# Mutating a nanobody against Variovorax Rap1a

The target was a Rap1a immunity protein domain-containing protein from Variovorax.

Target sequence: MKTIFLVAALFSSTAFATKPVISVYEGLPCRTVLEHRRDGSVRAQLHQYARGYISAYNTYNAQRIYPDLSEKMVVDYVVKHCRKNPGYGTLNAIRSMAIELGAADLPRTKEP

Starting nanobody, numbered sequentially along the chain: EVQLVESGGGLVQAGGSLRLSCVASGIIIGKHNMAWYRQPPGNERDWVATIAKSMIVYADSVKGRFTVSRDNAKNTLYLQMNSLEPEDTATYYCWDVNTRIWGQGTLVTVSS

Structure prediction before any mutation:
Amino acid sequence: MKTIFLVAALFSSTAFATKPVISVYEGLPCRTVLEHRRDGSVRAQLHQYARGYISAYNTYNAQRIYPDLSEKMVVDYVVKHCRKNPGYGTLNAIRSMAIELGAADLPRTKEP
Amino acid sequence: EVQLVESGGGLVQAGGSLRLSCVASGIIIGKHNMAWYRQPPGNERDWVATIAKSMIVYADSVKGRFTVSRDNAKNTLYLQMNSLEPEDTATYYCWDVNTRIWGQGTLVTVSS
């Protein structure tokens, strides 16, 4: 009688490793923005972040989006977005704003 | 198929007014983010205004003089242009942000 030894290999699939999204600046935390929305440094950081995001998009895309957005407009948008999404960084708010202005809708990256 | 057709352009004296229309088919205009762009002779297209879900925004050069609006019953986007200046001379295009479809444009010429 020949015993066939079946090695049950436990293949632990690590197909969904929890690596973060490709290294990007996530922006100020939404909780920080909600607590400090009147702070001039916080407001200026949001404004410059939005301008940098749109500038970078326009550098690489033939269809440019040119919203000459004021600080107030950016802050008001981000605050509104953060109230719905307090656990996120403000990158999500800035991306959402850019999409409304005409940026291509980019999927959230997933880890390999 | 999505189509956008602009009309209402023409020759107008400085200080005058025009209302541009963009009639949409293949979309429900009230459910889309919509924009106006213009292309001055010999120049690239410049953003003029956006009417979106969360915001209505204008380029600084037209703020206070131009008003974007829409009539959902007529599936039509409007650009009311007041206090026109020779620098407003351009071909004006409507753009559907969601489908990325352009209209064919309507020429506005502002004489001094």
């Amino acid at each position: 009688m020949k015993t066939i030894f079946l090695v049950a290999a436990l293949f632990s699939s690590t197909a969904f490793a929890t690596k973060p999204v490709i290294s990007v600046y996530e922006g100020l935390p939404c909780r920080t923005v909600l607590e400090h929305r009147r702070d001039g440094s916080v407001r200026a950081q949001l404004h410059q972040y939005a301008r940098g995001y749109i500038s970078a998009y326009n550098t690489y895309n033939a269809q440019r989006i040119y919203p000459d957005l004021s600080e107030k407009m950016v802050v008001d948008y981000v605050v509104k977005h953060c109230r719905k999404n307090p656990g996120y960084g403000t990158l999500n708010a800035i991306r959402s704003m850019a999409i409304e202005l005409g940026a291509a809708d980019l999927p959230r990256t997933k880890e390999p | 198929e999505v189509q956008l057709v602009e009309s209402g352009g023409g020759l107008v004296q400085a200080g005058g007014s025009l209302r541009l229309s963009c009639v949409a088919s293949g979309i429900i205009i009230g459910k889309h983010n919509m924009a106006w762009y213009r292309q001055p002779p010999g120049n690239e297209r410049d953003w003029v205004a956006t009417i979106a879900k969360s915001m209505i925004v204008y380029a600084d050069s037209v703020k206070g003089r131009f008003t974007v609006s829409r009539d959902n019953a007529k599936n039509t986007l409007y650009l009311q242009m007041n206090s026109l200046e020779p620098e407003d001379t351009a071909t004006y295009y409507c753009w559907d942000v969601n489908t990325r479809i352009w209209g064919q444009g309507t020429l506005v010429t502002v004489s001094s």

All structures and effects described here are a structural model's predictions, plausible but untested by experiment.

## CDR2 and target Glu100

The first mutant changed the binder's threonine 50 to glycine, alanine 52 to glycine and serine 54 to asparagine. Thr50 and Ala52 had grazed target Glu100, while Ser54 had hydrogen-bonded to it and rested on target Tyr77. Think of this set as a predicted upgrade to binding. Asn54 kept those contacts and added a hydrogen bond to target Lys80, and binder Trp47 gained one to the backbone of target Leu101, though CDR3 lost contact with target Gly102. The glycines may have let CDR2 settle closer. This mutant became the parent sequence.

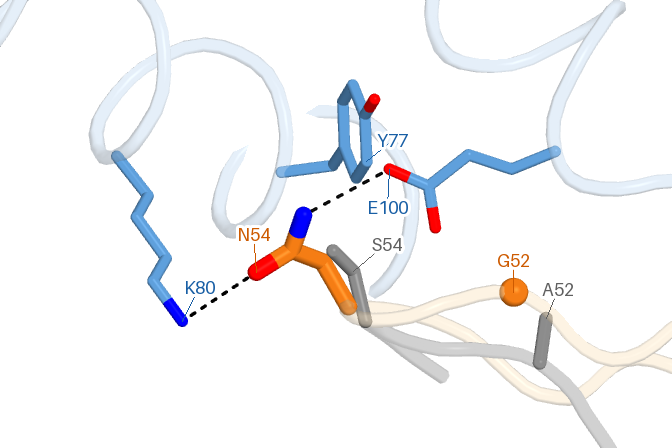
Serine 54 to asparagine and alanine 52 to glycine near target Tyr77, Lys80 and Glu100, with old side chains gray, new ones orange and target residues blue. These views use one predicted model apiece and draw its polar contacts as dashes; the text goes by what most predictions agree on, which may be fewer bonds.

Next came glycine 52 to histidine, beside target Glu100, and tryptophan 95 to glycine, which removed a ring lying against target Gln63. Together they yielded a far looser predicted binder, with no reliable pose. Crowding at 52 or a cavity at 95 could have been responsible.

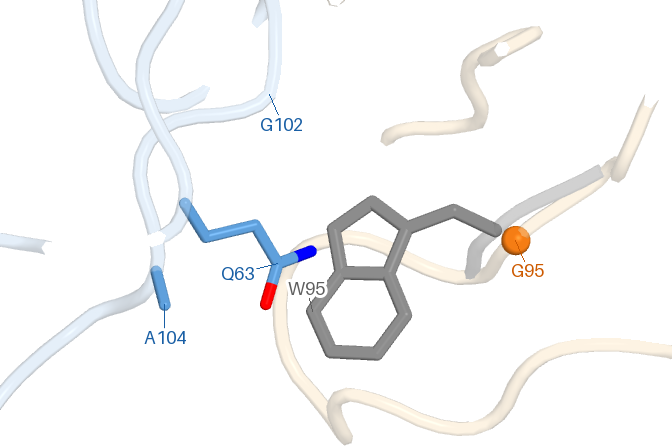
Tryptophan 95 to glycine, overlaid on the parent's pose, with target Gln63, Gly102 and Ala104.

Another mutant combined asparagine 33 to arginine, glycine 50 to asparagine, asparagine 54 to lysine and valine 97 to tryptophan. The first three sites had touched target Glu100, and Val97 had touched target Gly102. The set was a major predicted setback, leaving no dependable placement. Every side chain grew, suggesting overcrowding, and Lys54 may have repelled target Lys80.

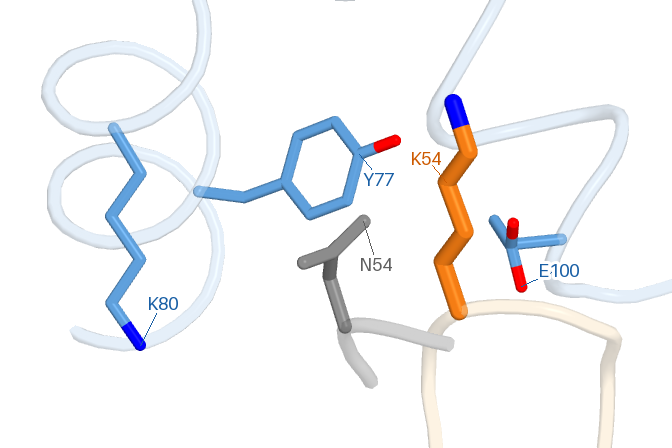
Asparagine 54 to lysine, with target Tyr77, Lys80 and Glu100.

Asparagine 33 to methionine and isoleucine 51 to leucine altered residues that had, respectively, pressed on and brushed target Glu100. Built from the parent sequence, this was predicted to be much the weaker binder and could not be docked convincingly. The parent's contacts did not explain so large a loss.

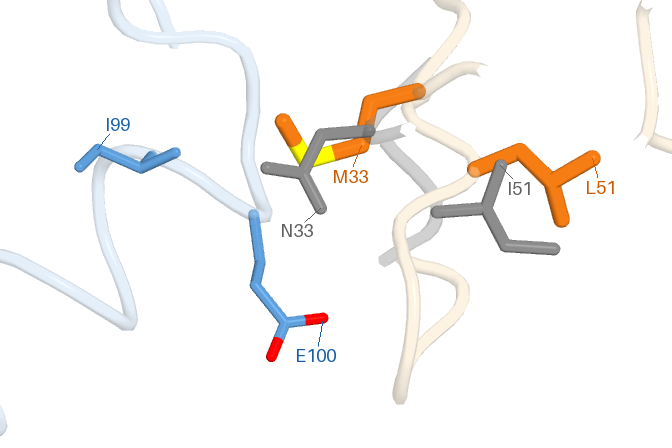
Asparagine 33 to methionine and isoleucine 51 to leucine, with target Ile99 and Glu100.

Glycine 50 to tyrosine, isoleucine 51 to phenylalanine and asparagine 54 to proline replaced two light contacts with target Glu100 and the hydrogen bonds at 54. Think of these as a severe predicted downgrade, with no settled pose. Proline has no backbone NH to donate, and the aromatic rings probably lacked room.

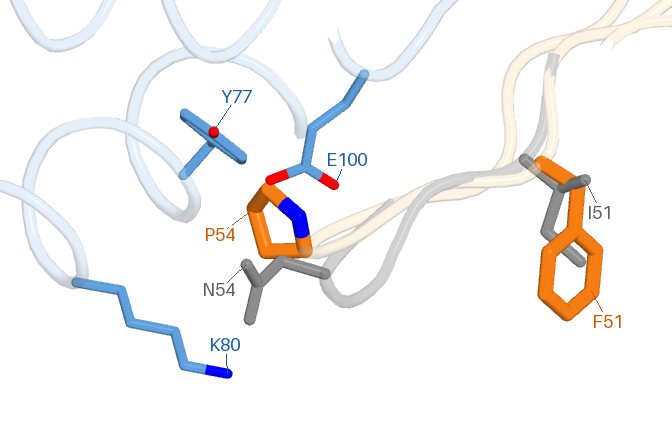
Asparagine 54 to proline and isoleucine 51 to phenylalanine, overlaid on the parent's pose, with target Tyr77, Lys80 and Glu100.

Asparagine 33 to aspartate and glycine 52 to arginine put charges at two sites bordering target Glu100. They yielded a much looser predicted binder of uncertain placement. Asp33 may have repelled the glutamate, and Arg52, though complementary in charge, was perhaps too large.

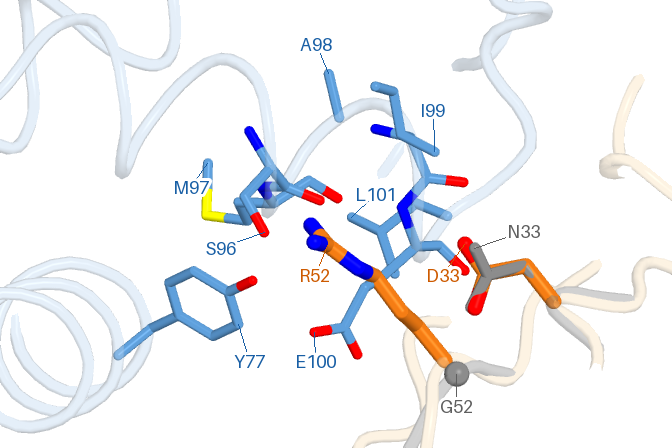
Glycine 52 to arginine and asparagine 33 to aspartate, overlaid on the parent's pose, with target Tyr77 and Ser96 through Leu101.

## The target loops at Asp68 and Gly102

Tyrosine 58 to lysine was paired with valine 97 to threonine. Tyr58 had shared a backbone hydrogen bond with target Asp68, and Val97 had leaned on target Gly102. The pair was a predicted setback for binding. Thr97 kept its contact, but Lys58 lost the bond and only skimmed target Tyr66, while binder Lys63 stopped packing against target Asp68. The aromatic ring may have helped position this stretch of backbone.

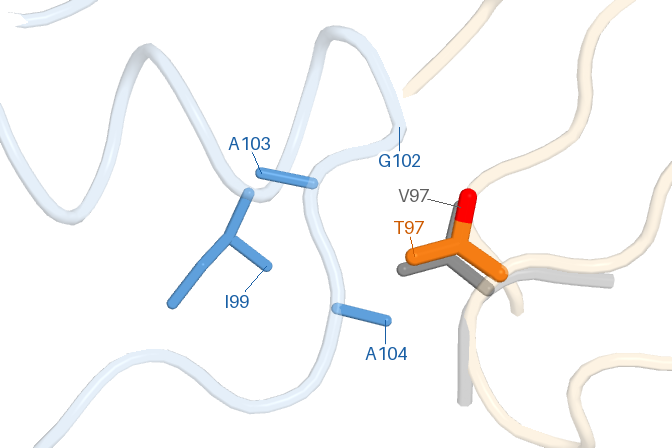
Valine 97 to threonine, with target Ile99, Gly102, Ala103 and Ala104.

## CDR2 against the target helices

The next mutations were glycine 50 to threonine, asparagine 54 to aspartate and methionine 55 to isoleucine. Gly50 and Asn54 had flanked target Glu100, and Met55 had nestled among target Met73, Tyr77, Met97 and Leu101. This variant was predicted to be by far the weaker binder, without a credible pose. The starting design had docked with Thr50, so repulsion between Asp54 and target Glu100 was a likelier cause.

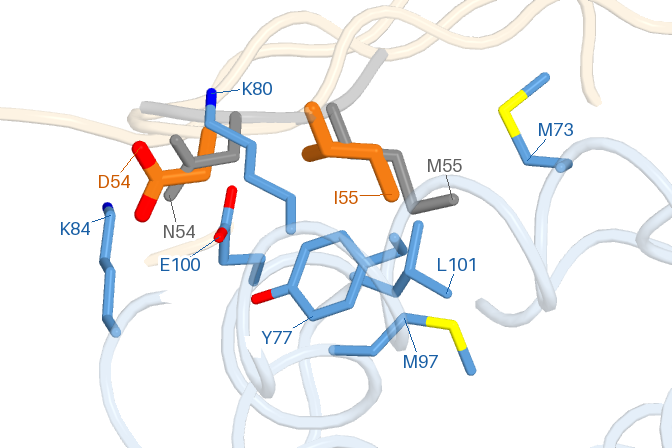
Methionine 55 to isoleucine and asparagine 54 to aspartate, with target Met73, Tyr77, Lys80, Met97, Glu100 and Leu101.

Lysine 53 to arginine and asparagine 54 to arginine changed neighbors whose backbones had both hydrogen-bonded to target Glu100. Think of the pair as a large predicted downgrade, with no trustworthy complex. Arg54 may have brought too much bulk and positive charge toward target Lys80.

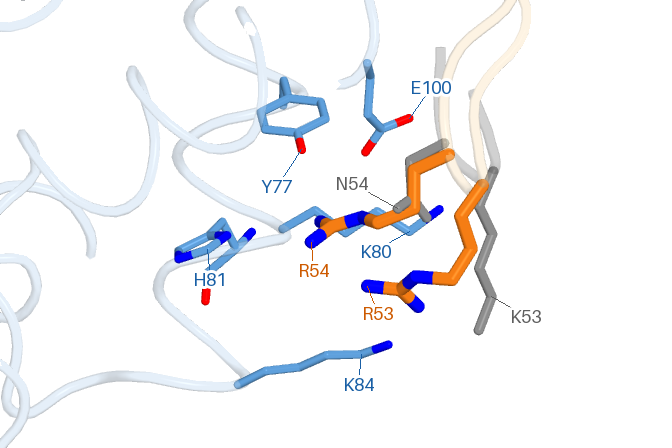
Asparagine 54 and lysine 53 each changed to arginine, with target Tyr77, Lys80, His81, Lys84 and Glu100.

Lysine 31 to aspartate, isoleucine 51 to alanine, methionine 55 to leucine and threonine 99 to serine came together. Lys31 and Thr99 had made no lasting contact, Ile51 had grazed target Glu100, and Met55 had occupied the hydrophobic patch. The set yielded a tighter predicted binder. Leu55 stayed in the patch, Gly52 gained a backbone hydrogen bond with target Glu100, and Trp95 gained one to the backbone of target Gly102, although Asn54 lost its side-chain bonds. Better backbone pairing may have outweighed that loss. This became the parent sequence.

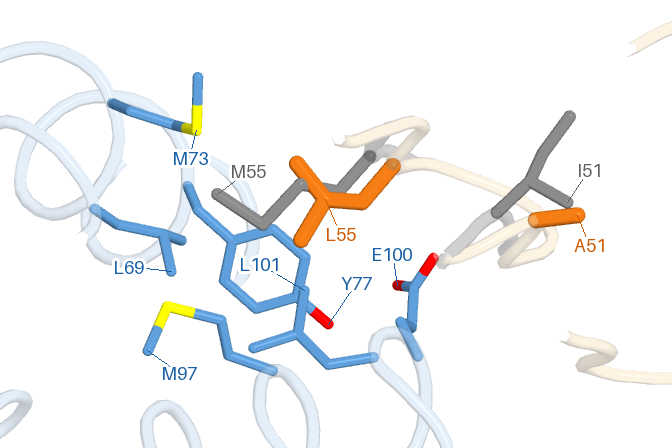
Methionine 55 to leucine and isoleucine 51 to alanine, with target Leu69, Met73, Tyr77, Met97, Glu100 and Leu101.

Valine 57 to alanine and valine 97 to alanine trimmed residues that had touched target Met73 and Leu101, and target Gly102 and Ala104, respectively. Introduced together, they were a predicted improvement. The alanines kept only target Leu101 and Gly102, but Asn54 regained target Tyr77 and Lys80, and Leu55 shifted from target Met73 to Met97. Less bulk perhaps let CDR2 seat better. Both mutations were carried into the parent sequence.

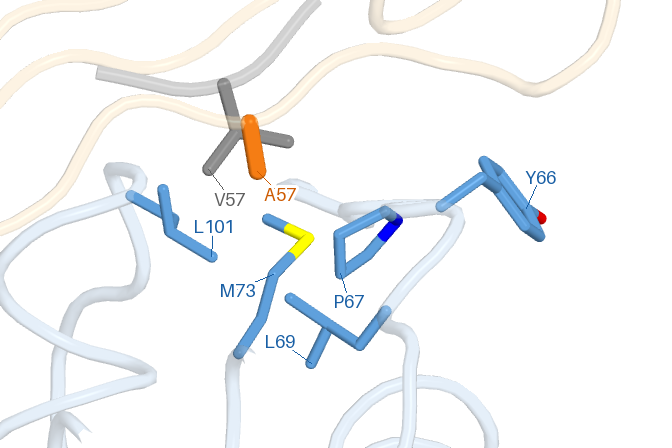
Valine 57 to alanine, with target Tyr66, Pro67, Leu69, Met73 and Leu101.

## CDR2 and CDR3 along target residues 100 to 105

Glycine 50 to tyrosine, asparagine 54 to lysine and arginine 100 to tyrosine followed. Gly50 had skimmed target Glu100 and Leu101, Asn54 had bonded to target Lys80, and binder Arg100 had formed a salt bridge with target Asp105. This variant was predicted to be much the weaker binder and found no clear pose. Crowding, repulsion and the missing salt bridge could each have contributed.

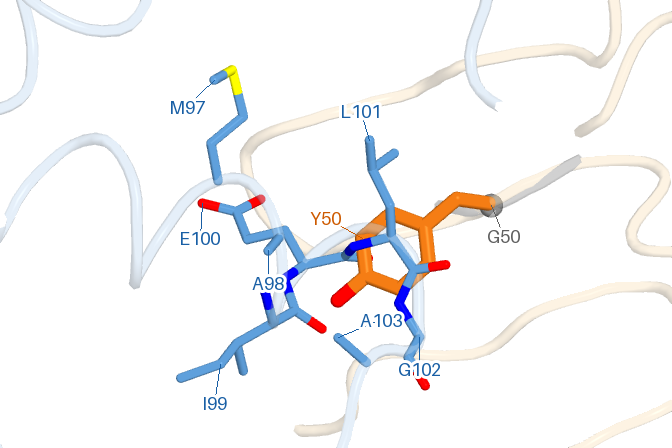
Glycine 50 to tyrosine, overlaid on the parent's pose, with target Met97 through Ala103.

Glycine 50 to asparagine, lysine 53 to arginine, tyrosine 58 to phenylalanine and alanine 97 to asparagine altered contacts with target Glu100 (from 50 and 53), Asp68 and Gly102. Think of them as a steep predicted downgrade, leaving the placement unresolved. The asparagines may have forced polar groups into tight spaces without partners.

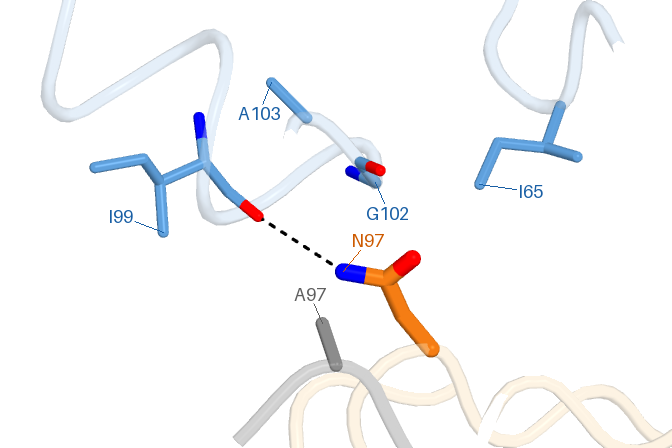
Alanine 97 to asparagine, with target Ile65, Ile99, Gly102 and Ala103.

## The hydrophobic patch and its rim

Glycine 50 to isoleucine, asparagine 54 to glutamine, leucine 55 to arginine and tyrosine 58 to aspartate spanned CDR2. The first three sites had met target Glu100, Leu55 had also filled the hydrophobic patch, and Tyr58 had paired with target Asp68. They yielded a far looser predicted binder with no convincing pose. Arg55 probably suited the nonpolar surface poorly, and Asp58 may have repelled target Asp68.

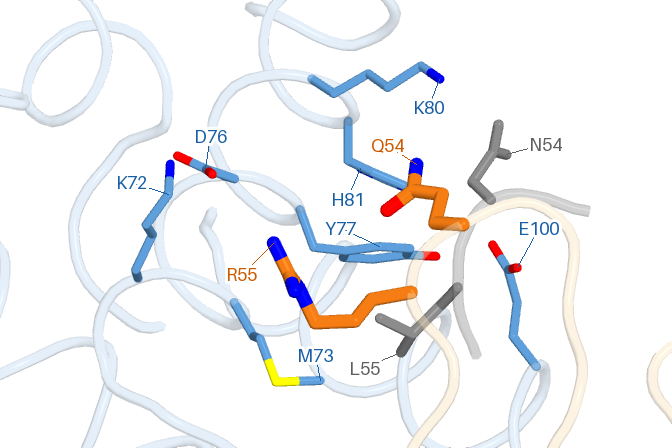
Leucine 55 to arginine and asparagine 54 to glutamine, overlaid on the parent's pose, with target Met73, Asp76, Tyr77, Lys80 and Glu100.

Another mutant carried methionine 34 to proline, leucine 55 to isoleucine, tyrosine 58 to phenylalanine and alanine 59 to leucine. Met34 had brushed target Glu100, and Ala59 target Tyr66 and Asp68, while Leu55 and Tyr58 had held the patch and target Asp68. The set was predicted to be roughly neutral, so the parent sequence stayed. Ile55 kept the packing but lost its backbone bond, and Phe58 kept its own, suggesting the hydroxyl was dispensable. New packing elsewhere may have offset the loss of Arg100's salt bridge.

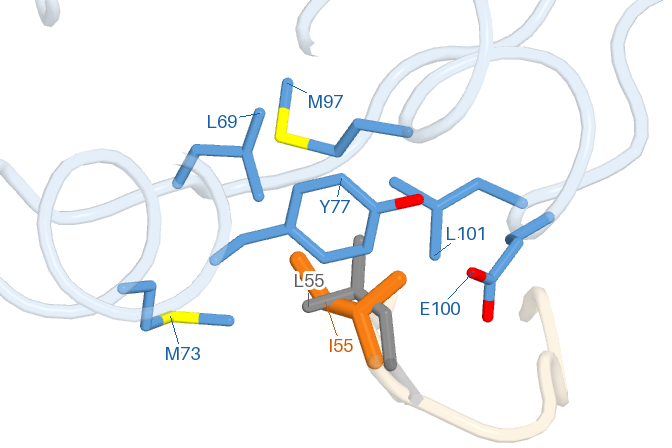
Leucine 55 to isoleucine, with target Leu69, Met73, Tyr77, Met97, Glu100 and Leu101.

Asparagine 54 to serine, leucine 55 to methionine, alanine 57 to valine and serine 99 to threonine restored starting residues. Asn54 had reached target Lys80, Leu55 and Ala57 had shared target Leu101, and Ser99 had lacked a steady partner. Against the parent sequence, this was predicted to be the weaker binder. Met55 and Val57 touched more of the patch, including target Met73, but the bonds from position 54 to target Lys80 and from Tyr58 to target Asp68 vanished. Extra packing apparently did not compensate.

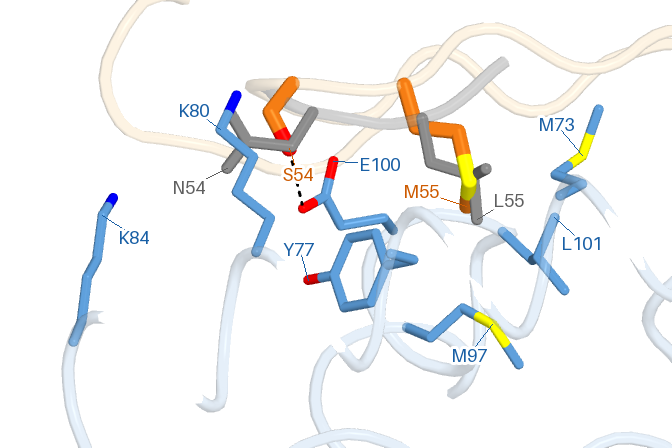
Leucine 55 to methionine and asparagine 54 to serine, with target Met73, Tyr77, Lys80, Met97, Glu100 and Leu101.

## The whole interface

The best design was the parent sequence that acquired Ala57 and Ala97. It had a confidently modelled interface and was predicted to bind far better than the start.

Final sequence: EVQLVESGGGLVQAGGSLRLSCVASGIIIGDHNMAWYRQPPGNERDWVAGAGKNLIAYADSVKGRFTVSRDNAKNTLYLQMNSLEPEDTATYYCWDANSRIWGQGTLVTVSS

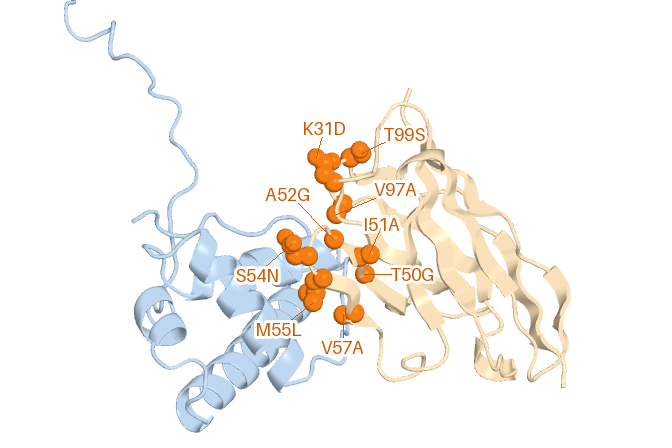
The final complex, with the target pale blue, the binder pale orange and side chains differing from the start as orange spheres.

Because mutations always came in groups, preferences at single positions remain inferences. The predictions favored a compact CDR2 whose backbone at 52 to 55 hydrogen-bonded to target Glu100, with glycine at 50 and 52 and alanine at 51. They favored asparagine at 33 against target Ile99 and Glu100, asparagine at 54 reaching target Lys80, and a hydrophobic residue such as leucine at 55 against target Tyr77, Met97 and Leu101. Alanine suited 57 and 97, and an aromatic ring suited 58.

Around this core, binder Tyr37, Trp47 and Lys63 held the target loop from Arg64 to Asp68, Trp95 met target Gln63 and Gly102, and Arg100 paired with target Asp105. The predictions argued against bulk at 50 and 52, charge or proline at 54, charge at 55 or 58, and replacing Asn33.